# Shaping a minibinder against NrdR

NrdR is a bacterial transcriptional repressor that regulates ribonucleotide reductase genes. The site considered here consists mainly of two helical stretches and the loop between them, with hydrophobic side chains flanked by charged ones.

Target sequence: MRCPFCGGSEDKVMETRVSRDGGEIRRRRECESCARRYTTYERIEESMPLVVKNDGRREPFDRAKIEHGLMAAVAKRPVSRDQVAALALEVEREIADLGVSEIASRDIGERVLPRLRAVDQVAYVRFASIYRDFRDLEGFEKELDALRNDTGPHPISDERTDKHVAIDPAERTG

Starting binder, 82 residues long: SRRKRRITLIYAFFLHNKIAAKYTDDPDKKKKAEKNIEGAKKEAKKYGVADKLKQLGKEFDEDPDKSILKFLALVEEALKMA

Structure prediction before any mutation:
């Protein structure tokens, strides 16, 4: 660890304590160059990526926005608020585990969709229609043609691996 | 038949945008969906199915969830067509 007093890079750990919940390690260190002592803390870095919107704007990640979009999709459906909260939390945890600094809002929606489909098919379609944006009828047709051409021996393709190729609608020049 | 497939796509695109317009809270997405609804109406007129599209819109306003199931059926039908 770089010494905060002299800039030396060598130190000796004098004491280590682990927090009660195990989430933080406190270490007392002594610089080998100047003999001054200092304390360091070790914890898992928990930061969420910035969300890149379709227009290129960046905004902070906010689980509440996922919950809000889900509440619109599940309106008058047999889906509880607890199910919505759990789904949004699962998506947040998955995104945090990616360890990326930025994520497209489209990619967040694609992570919500499989979970929502498992809960309620109508809510799934409502949400998909909000998140999937087509420039026009020709763009819609092209997307469906891409799905049909990808139906070789597997009628349901693994779209998660090929969504990059399925063309981001916001990047189309049409 | 290409004509039949095109008409099926017009219906599916129309319903997709009706769903988006109804359930989004983003004013820009709503405006875009409404523009696409008008585009679908123009295409329906070109193919002589304007009255059927109007009926689809009426059915959507009465029971959106039933129309969502119809949207899924239209998409599946379009995927089966050559």
């Amino acid at each position: 660890m770089r010494c905060p007093f002299c800039g030396g890079s060598e130190d000796k750990v004098m004491e280590t304590r682990v927090s009660r919940d195990g989430g933080e390690i406190r270490r007392r260190r002594e610089c080998e160059s100047c003999a001054r002592r200092y304390t360091t803390y070790e914890r898992i870095e928990e930061s969420m990526p910035l969300v890149v919107k379709n227009d290129g704007r960046r905004e902070p990640f906010d689980r509440a926005k996922i919950e809000h979009g889900l509440m619109a999709a599940v309106a008058k459906r047999p889906v509880s608020r607890d199910q919505v909260a759990a789904l949004a939390l699962e998506v947040e945890r998955e995104i945090a585990d990616l360890g990326v600094s930025e994520i497209a809002s489209r990619d967040i929606g694609e992570r919500v969709l499989p979970r929502l489909r498992a809960v309620d098919q109508v809510a799934y379609v409502r949400f998909a229609s909000i998140y999937r944006d087509f420039r026009d009828l020709e763009g819609f047709e092209k997307e469906l043609d891409a799905l049909r051409n990808d139906t070789g021996p597997h009628p349901i393709s693994d779209e998660r691996t090929d969504k990059h190729v399925a063309i981001d609608p916001a990047e189309r020049t049409g | 038949s290409r004509r039949k497939r095109r008409i099926t796509l017009i219906y599916a695109f129309f319903l997709h945008n009706k769903i988006a317009a109804k359930y989004t809270d983003d004013p820009d997405k709503k405006k875009k969906a409404e523009k696409n609804i008008e585009g679908a109406k123009k295409e329906a007129k070109k193919y002589g199915v304007a009255d059927k599209l109007k009926q689809l819109g009426k059915e959507f306003d009465e029971d959106p969830d039933k129309s969502i199931l119809k949207f899924l059926a239209l998409v599946e039908e379009a995927l089966k067509m050559a």

All structures here are predicted, and all changes in binding come from a computational assessment of those structures rather than from measurement.

Binder helix 1 runs from the target's acidic Glu138 and Glu141, past Phe140 and Phe134, to Ser129. Helix 2 meets the target's loop, and helix 4 lies against its Val122, Val125 and Leu144. Each variant is made from and compared with the baseline, the best design so far.

## Polar contacts and the packing beside them

After Lys29Arg and Asp65Ser, the predicted affinity for the target is about the same. Arg29 keeps the hydrogen bond to the backbone of target Ile130, adds one to that of Ser129 and forms a salt bridge with Asp133. Ser65 gives up salt bridges to target Arg77 and Arg126. Gain and loss may cancel, or neither may matter much. The starting design remains the baseline.

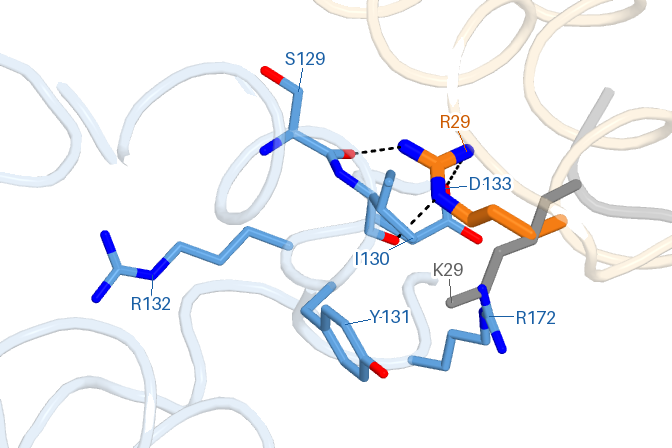
Lys29Arg near target Ser129, Ile130 and Asp133, with the old side chain gray, the new one orange and the target's residues blue. Each close-up shows one of several predicted models, with close polar atoms joined by dashes; the text counts only contacts that most of the models share.

If you make Asn36Trp and Ile68Asp, predicted binding goes down. Trp36 trades a hydrogen bond to the backbone of target Phe134 for packing against Arg135 and Asp136. Asp68 pairs with target Arg126 but abandons Val122 and Val125, and the binder shifts on the site. Placing a carboxylate by two valines is plausibly costly, although either mutation could be responsible. Neither is kept.

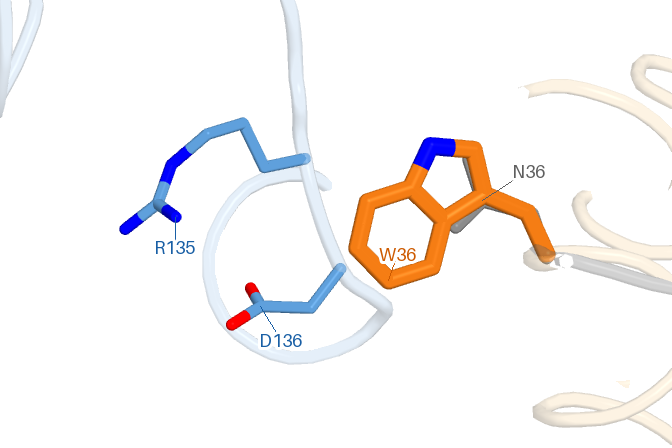
Asn36Trp beside target Arg135 and Asp136, with the old binder superimposed on the new pose.

## Helix 1 and the target's phenylalanines

Should Ala12Gly be made, recognition of the target is expected to continue essentially unaltered. The alanine methyl group rests on target Phe140, which glycine hardly reaches. This small contact appears dispensable, but removing it brings no advantage, so Ala12 stays.

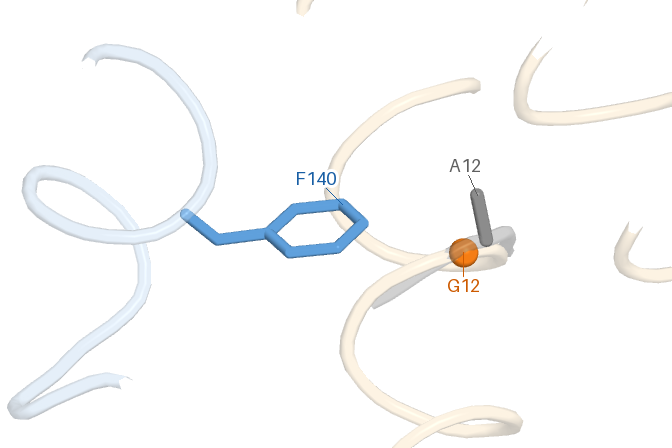
Ala12Gly next to target Phe140.

After Arg5Phe and Arg6Met, the computed affinity is much the same. The arginines' salt bridges to target Glu138, Glu141 and Asp145 disappear, as does the close approach of binder Arg5 to the like-charged target Arg148. Phe5 leans on Glu141, while Met6 only grazes the surface. Salt bridges at a rim compete with water, which may explain their small net value. The baseline keeps both arginines.

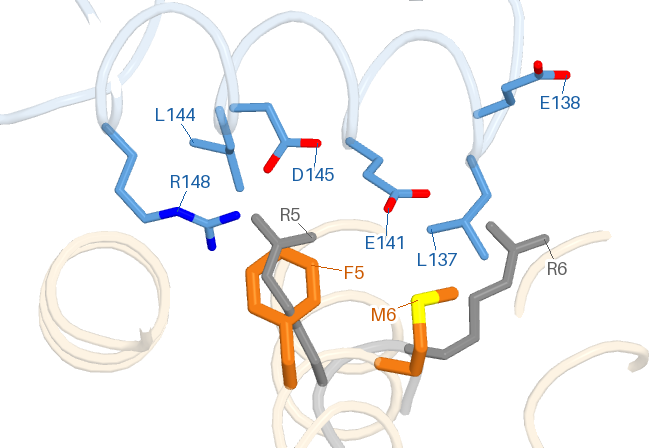
Arg5Phe and Arg6Met facing target Leu137, Glu138, Glu141, Asp145 and Arg148.

If you make His16Trp, modelled binding goes up. Histidine hydrogen-bonds to target Ser129 and the backbone of Arg132. Tryptophan forgoes those bonds but extends the packing from Ser129 and Phe134 to Ala128 and Arg132. Elsewhere, binder Leu69 gains contact with target Val122, and binder Phe71 with Phe140. As the only mutation, Trp16 earns the credit, probably because its broad indole fills this spot more completely. This variant becomes the baseline.

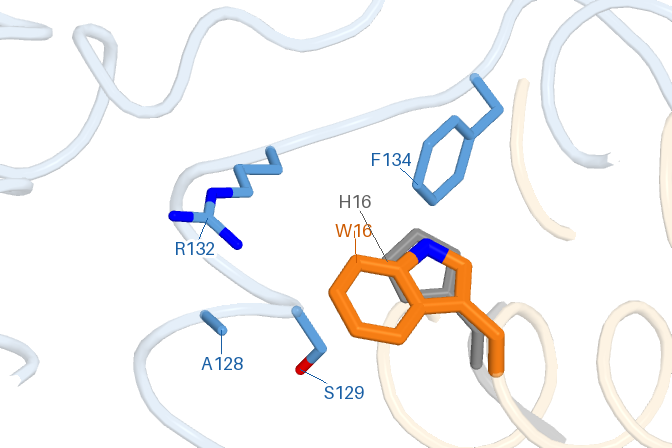
His16Trp among target Ala128, Ser129, Arg132 and Phe134.

Should Phe13Thr and Ile19Val be made, recognition is predicted to deteriorate. Thr13 still touches target Asp136 and Leu137 but loses Phe140, as does binder Leu9. Val19 holds target Ser129 but no longer reaches Val125. Both smaller side chains surrender hydrophobic contact, and new hydrogen bonds from binder Asn17 and Asn36 to the Arg135 backbone apparently cannot compensate. The pair is dropped.

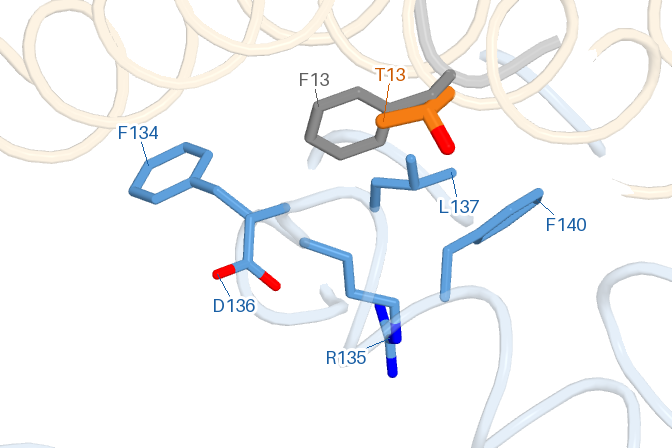
Phe13Thr opposite target Asp136, Leu137 and Phe140.

After Arg6Phe and Trp16Arg, the predicted affinity is lower. Phe6 stays against target Leu137 but cannot form the salt bridges to Glu138 and Glu141. Arg16 hydrogen-bonds to the backbones of target Ser129 and Arg132, while its packing shrinks to Ser129 and Phe134. Since position 6 has already tolerated losing its charge, the missing indole is the likelier cause. The baseline is unchanged.

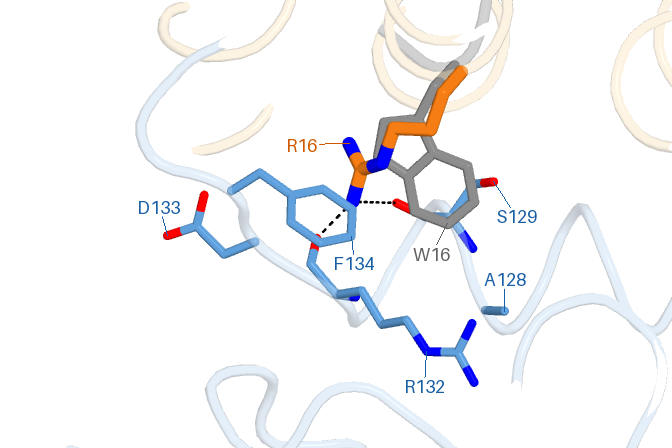
Trp16Arg with target Ala128, Ser129, Arg132 and Phe134.

If you make Phe13Trp and Ala82Lys, computed binding goes up. Trp13 preserves the contacts with target Asp136, Leu137 and Phe140 and adds Phe134, though binder Asn36 loses its hydrogen bond to that residue's backbone. Binder position 82 only brushes target Arg148, before and after. The larger ring offers the more visible explanation, but this variant does not separate the two mutations. Both enter the baseline.

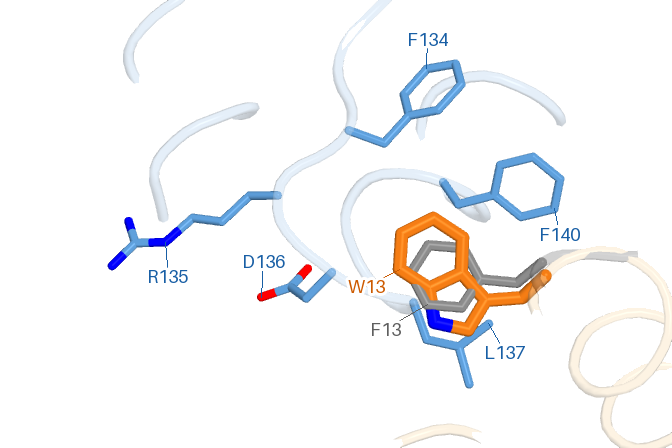
Phe13Trp alongside target Phe134, Asp136, Leu137 and Phe140.

## The acidic rim and helix 4

Should Arg6Met and Glu43Lys be made, modelled recognition will hold about steady. Met6 again sheds the salt bridges to target Glu138 and Glu141 and most of the contact with Leu137. Lys43 settles against that leucine, which the glutamate scarcely reaches in the baseline. The charge at binder position 6 again looks optional, and neither mutation is adopted.

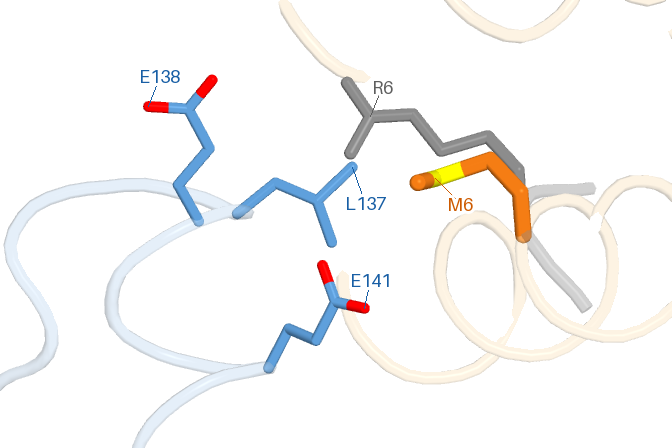
Arg6Met near target Leu137, Glu138 and Glu141.

After Leu69Tyr and Leu79Ala, the expected affinity is higher. Tyr69 sits on target Val122 as leucine does, and Ala79 keeps target Arg148 while losing Leu144. These local contacts do not explain the gain. Farther away, binder Trp16 now reaches target Phe140 and Leu147, while binder Arg5 and Arg6 each lose a salt bridge and Arg5 is no longer close to Arg148. One possibility is that a smaller side chain on helix 4 lets the central tryptophan seat more closely. Both mutations are carried forward.

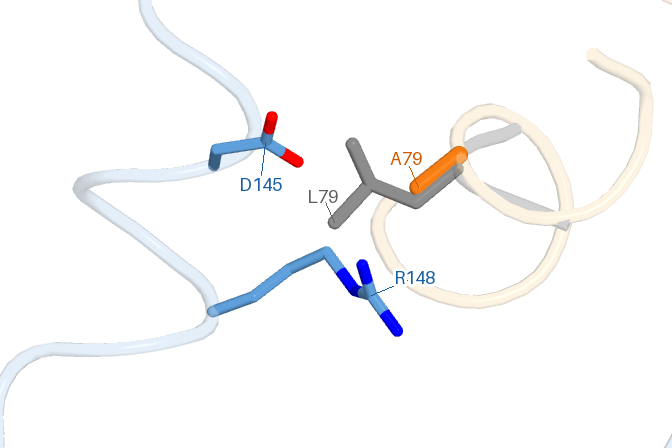
Leu79Ala by target Asp145 and Arg148, with the old binder superimposed on the new pose.

If you make Lys18Arg and Tyr69Leu, predicted binding stays put. Neither side chain at binder position 18 makes a lasting target contact, and the restored Leu69 still covers target Val122. This reversal suggests that the preceding gain owes more to Ala79 than to the tyrosine. The baseline retains Lys18 and Tyr69.

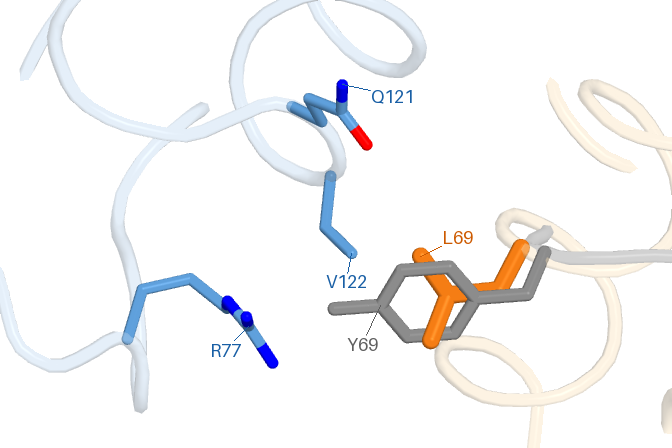
Tyr69Leu near target Arg77, Gln121 and Val122.

## The central patch and its flanks

Should Trp16Arg and Glu76Asp be made, recognition is predicted to deteriorate sharply. Arg16 offers backbone hydrogen bonds to target Ser129 and Arg132 in place of the indole's extensive packing, which includes Phe134, Phe140 and Leu147. Asp76, one methylene shorter than glutamate, loses the salt bridge to target Arg148. The binder also shifts, and its Val75 leaves Leu144 and Arg148. Damage to both helices probably contributes, and the variant is discarded.

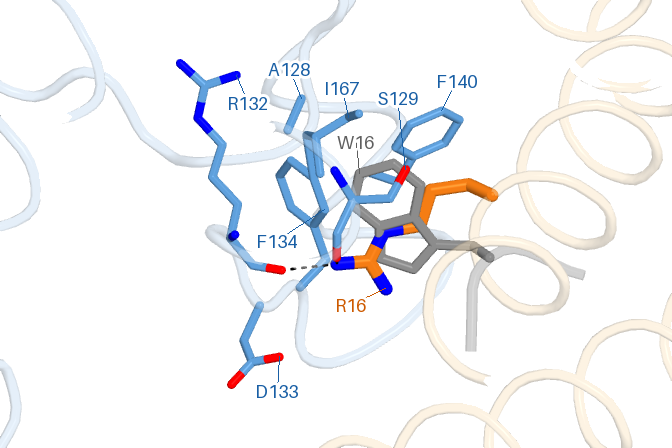
Trp16Arg amid target Ser129, Arg132, Phe134 and Phe140.

After Tyr69Leu and Lys80Val, the modelled affinity is roughly unchanged. Leucine once more stands in for tyrosine on target Val122. Val80 skims target Arg148, whereas Lys80 has no stable partner on the target. A new salt bridge between binder Lys82 and target Asp145 brings no evident net benefit, so the baseline stands.

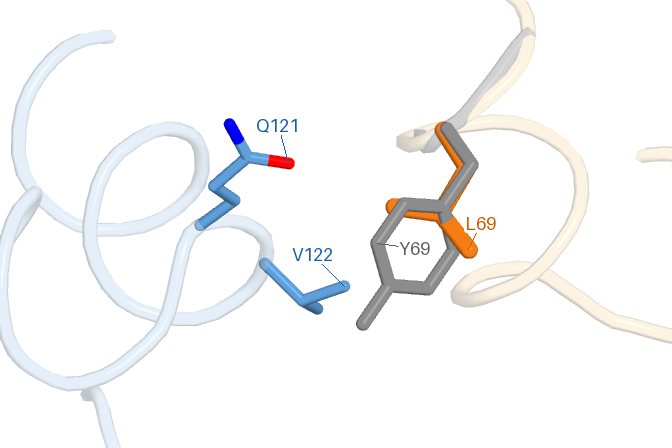
Tyr69Leu beside target Gln121 and Val122, with the old binder superimposed on the new pose.

If you make Trp13Phe and Lys32Arg, computed binding stays about level. Phe13 loses target Phe134 but holds Asp136, Leu137 and Phe140, and binder Leu9 regains Phe140. Arg32 preserves the lysine's salt bridge to target Asp133. Either aromatic residue thus seems workable at position 13, which cautions against crediting the earlier gain to Trp13 alone. Trp13 and Lys32 remain.

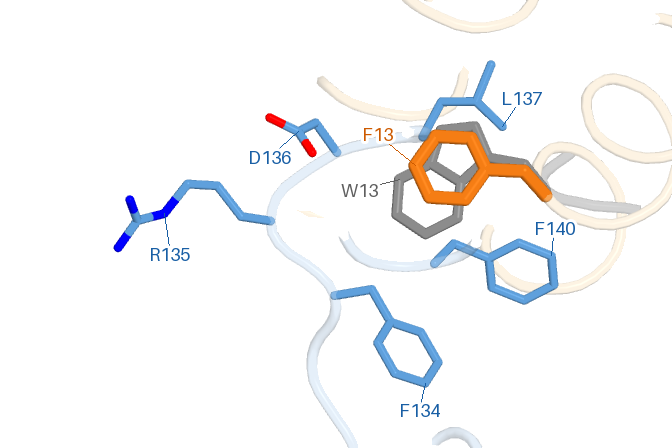
Trp13Phe opposite target Phe134, Asp136, Leu137 and Phe140.

Should Ile68Met and Lys80Tyr be made, recognition is expected to weaken. Met68 keeps target Val122 and Val125 and adds Arg126, while binder position 80 still makes no persistent contact. The contacts do not account for the decline. Perhaps the rigid, branched isoleucine suits the valines better than flexible methionine, but an effect of Tyr80 cannot be excluded. Both mutations are set aside.

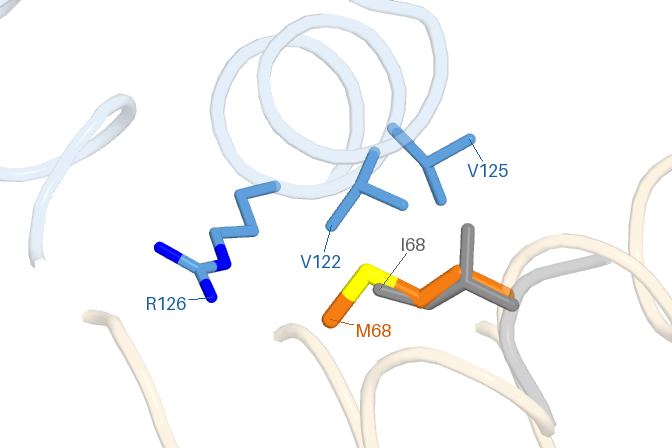
Ile68Met against target Val122, Val125 and Arg126.

After Trp16Pro and Met81Leu, the predicted affinity is lower. Of the tryptophan's target partners, Pro16 retains only Ser129 and Phe134. Proline also lacks the backbone NH that a helix uses for hydrogen bonding, so it may strain helix 1. Binder position 81 has no consistent target contact in either form, making proline the likelier cause. Neither mutation is kept.

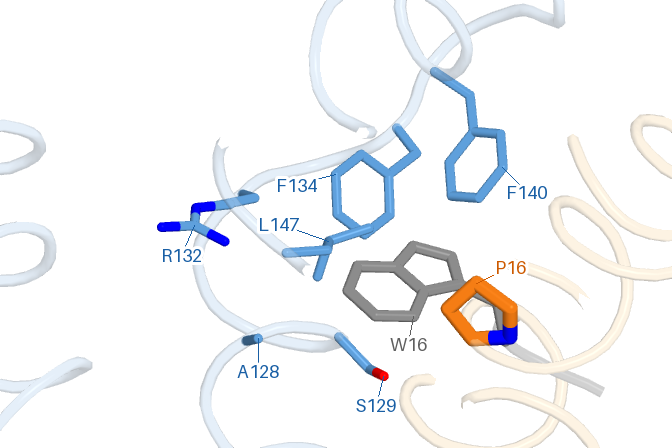
Trp16Pro with target Ser129, Phe134, Phe140 and Leu147.

If you make Ile19Asn and Ile68Tyr, modelled binding falls steeply. Asn19 stays against target Ser129 and adds a hydrogen bond to it, while Tyr68 adds target Arg126 to Val122 and Val125. Contacts alone again fail to explain the result. Stripping water from an amide may cost more than the new bond repays, and tyrosine may fit poorly in the isoleucine's space. The baseline keeps both isoleucines.

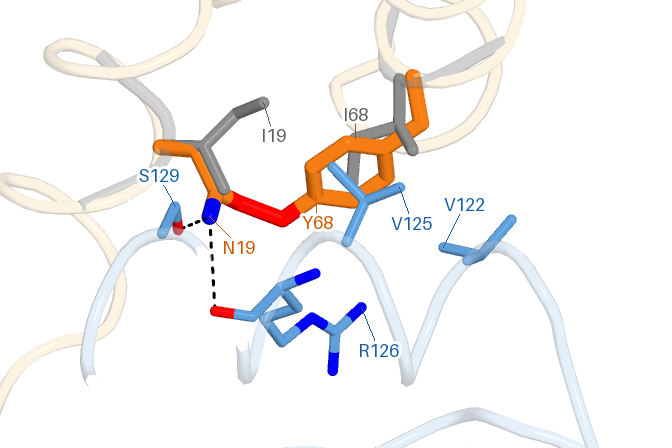
Ile68Tyr and Ile19Asn facing target Val122, Val125, Arg126 and Ser129.

## The interface as a whole

The best design carries Phe13Trp, His16Trp, Leu69Tyr, Leu79Ala and Ala82Lys. Its predicted binding is far better than that of the starting design, and its interface is modelled with confidence.

Final sequence: SRRKRRITLIYAWFLWNKIAAKYTDDPDKKKKAEKNIEGAKKEAKKYGVADKLKQLGKEFDEDPDKSIYKFLALVEEAAKMK

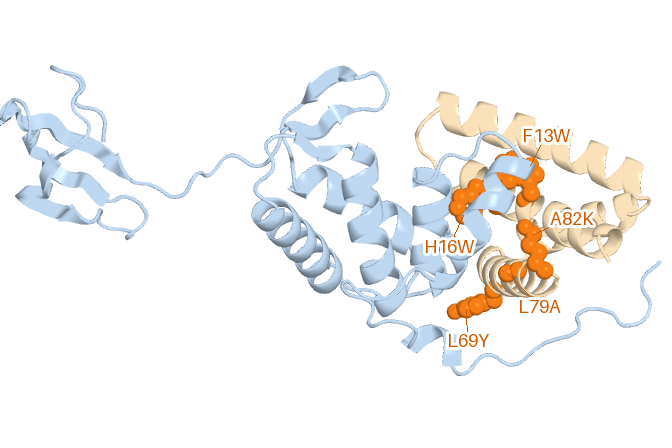
The final complex, with the target pale blue, the binder pale orange and side chains that differ from the start as orange spheres.

The predictions favor a binder built around hydrophobic packing. The clearest preference is for tryptophan at binder position 16, spanning the target from Ala128 and Ser129 to Phe134, Phe140 and Leu147. Position 13 appears to need an aromatic ring that reaches target Phe140. Isoleucine is favored at 19 and 68, and a small residue at 79, although that evidence comes from paired mutations. Binder Glu76, which pairs with target Arg148, is worth retaining with the same caveat. Leucine and tyrosine both serve at 69, and the charges at 5 and 6 look negotiable.

The predictions argue against arginine or proline at binder position 16, against shrinking 13 and 19 together, and, more tentatively, against a polar residue at 19 or a charged, flexible or bulky replacement at 68. At the center of this site, they favor well-fitted nonpolar surface over added hydrogen bonds.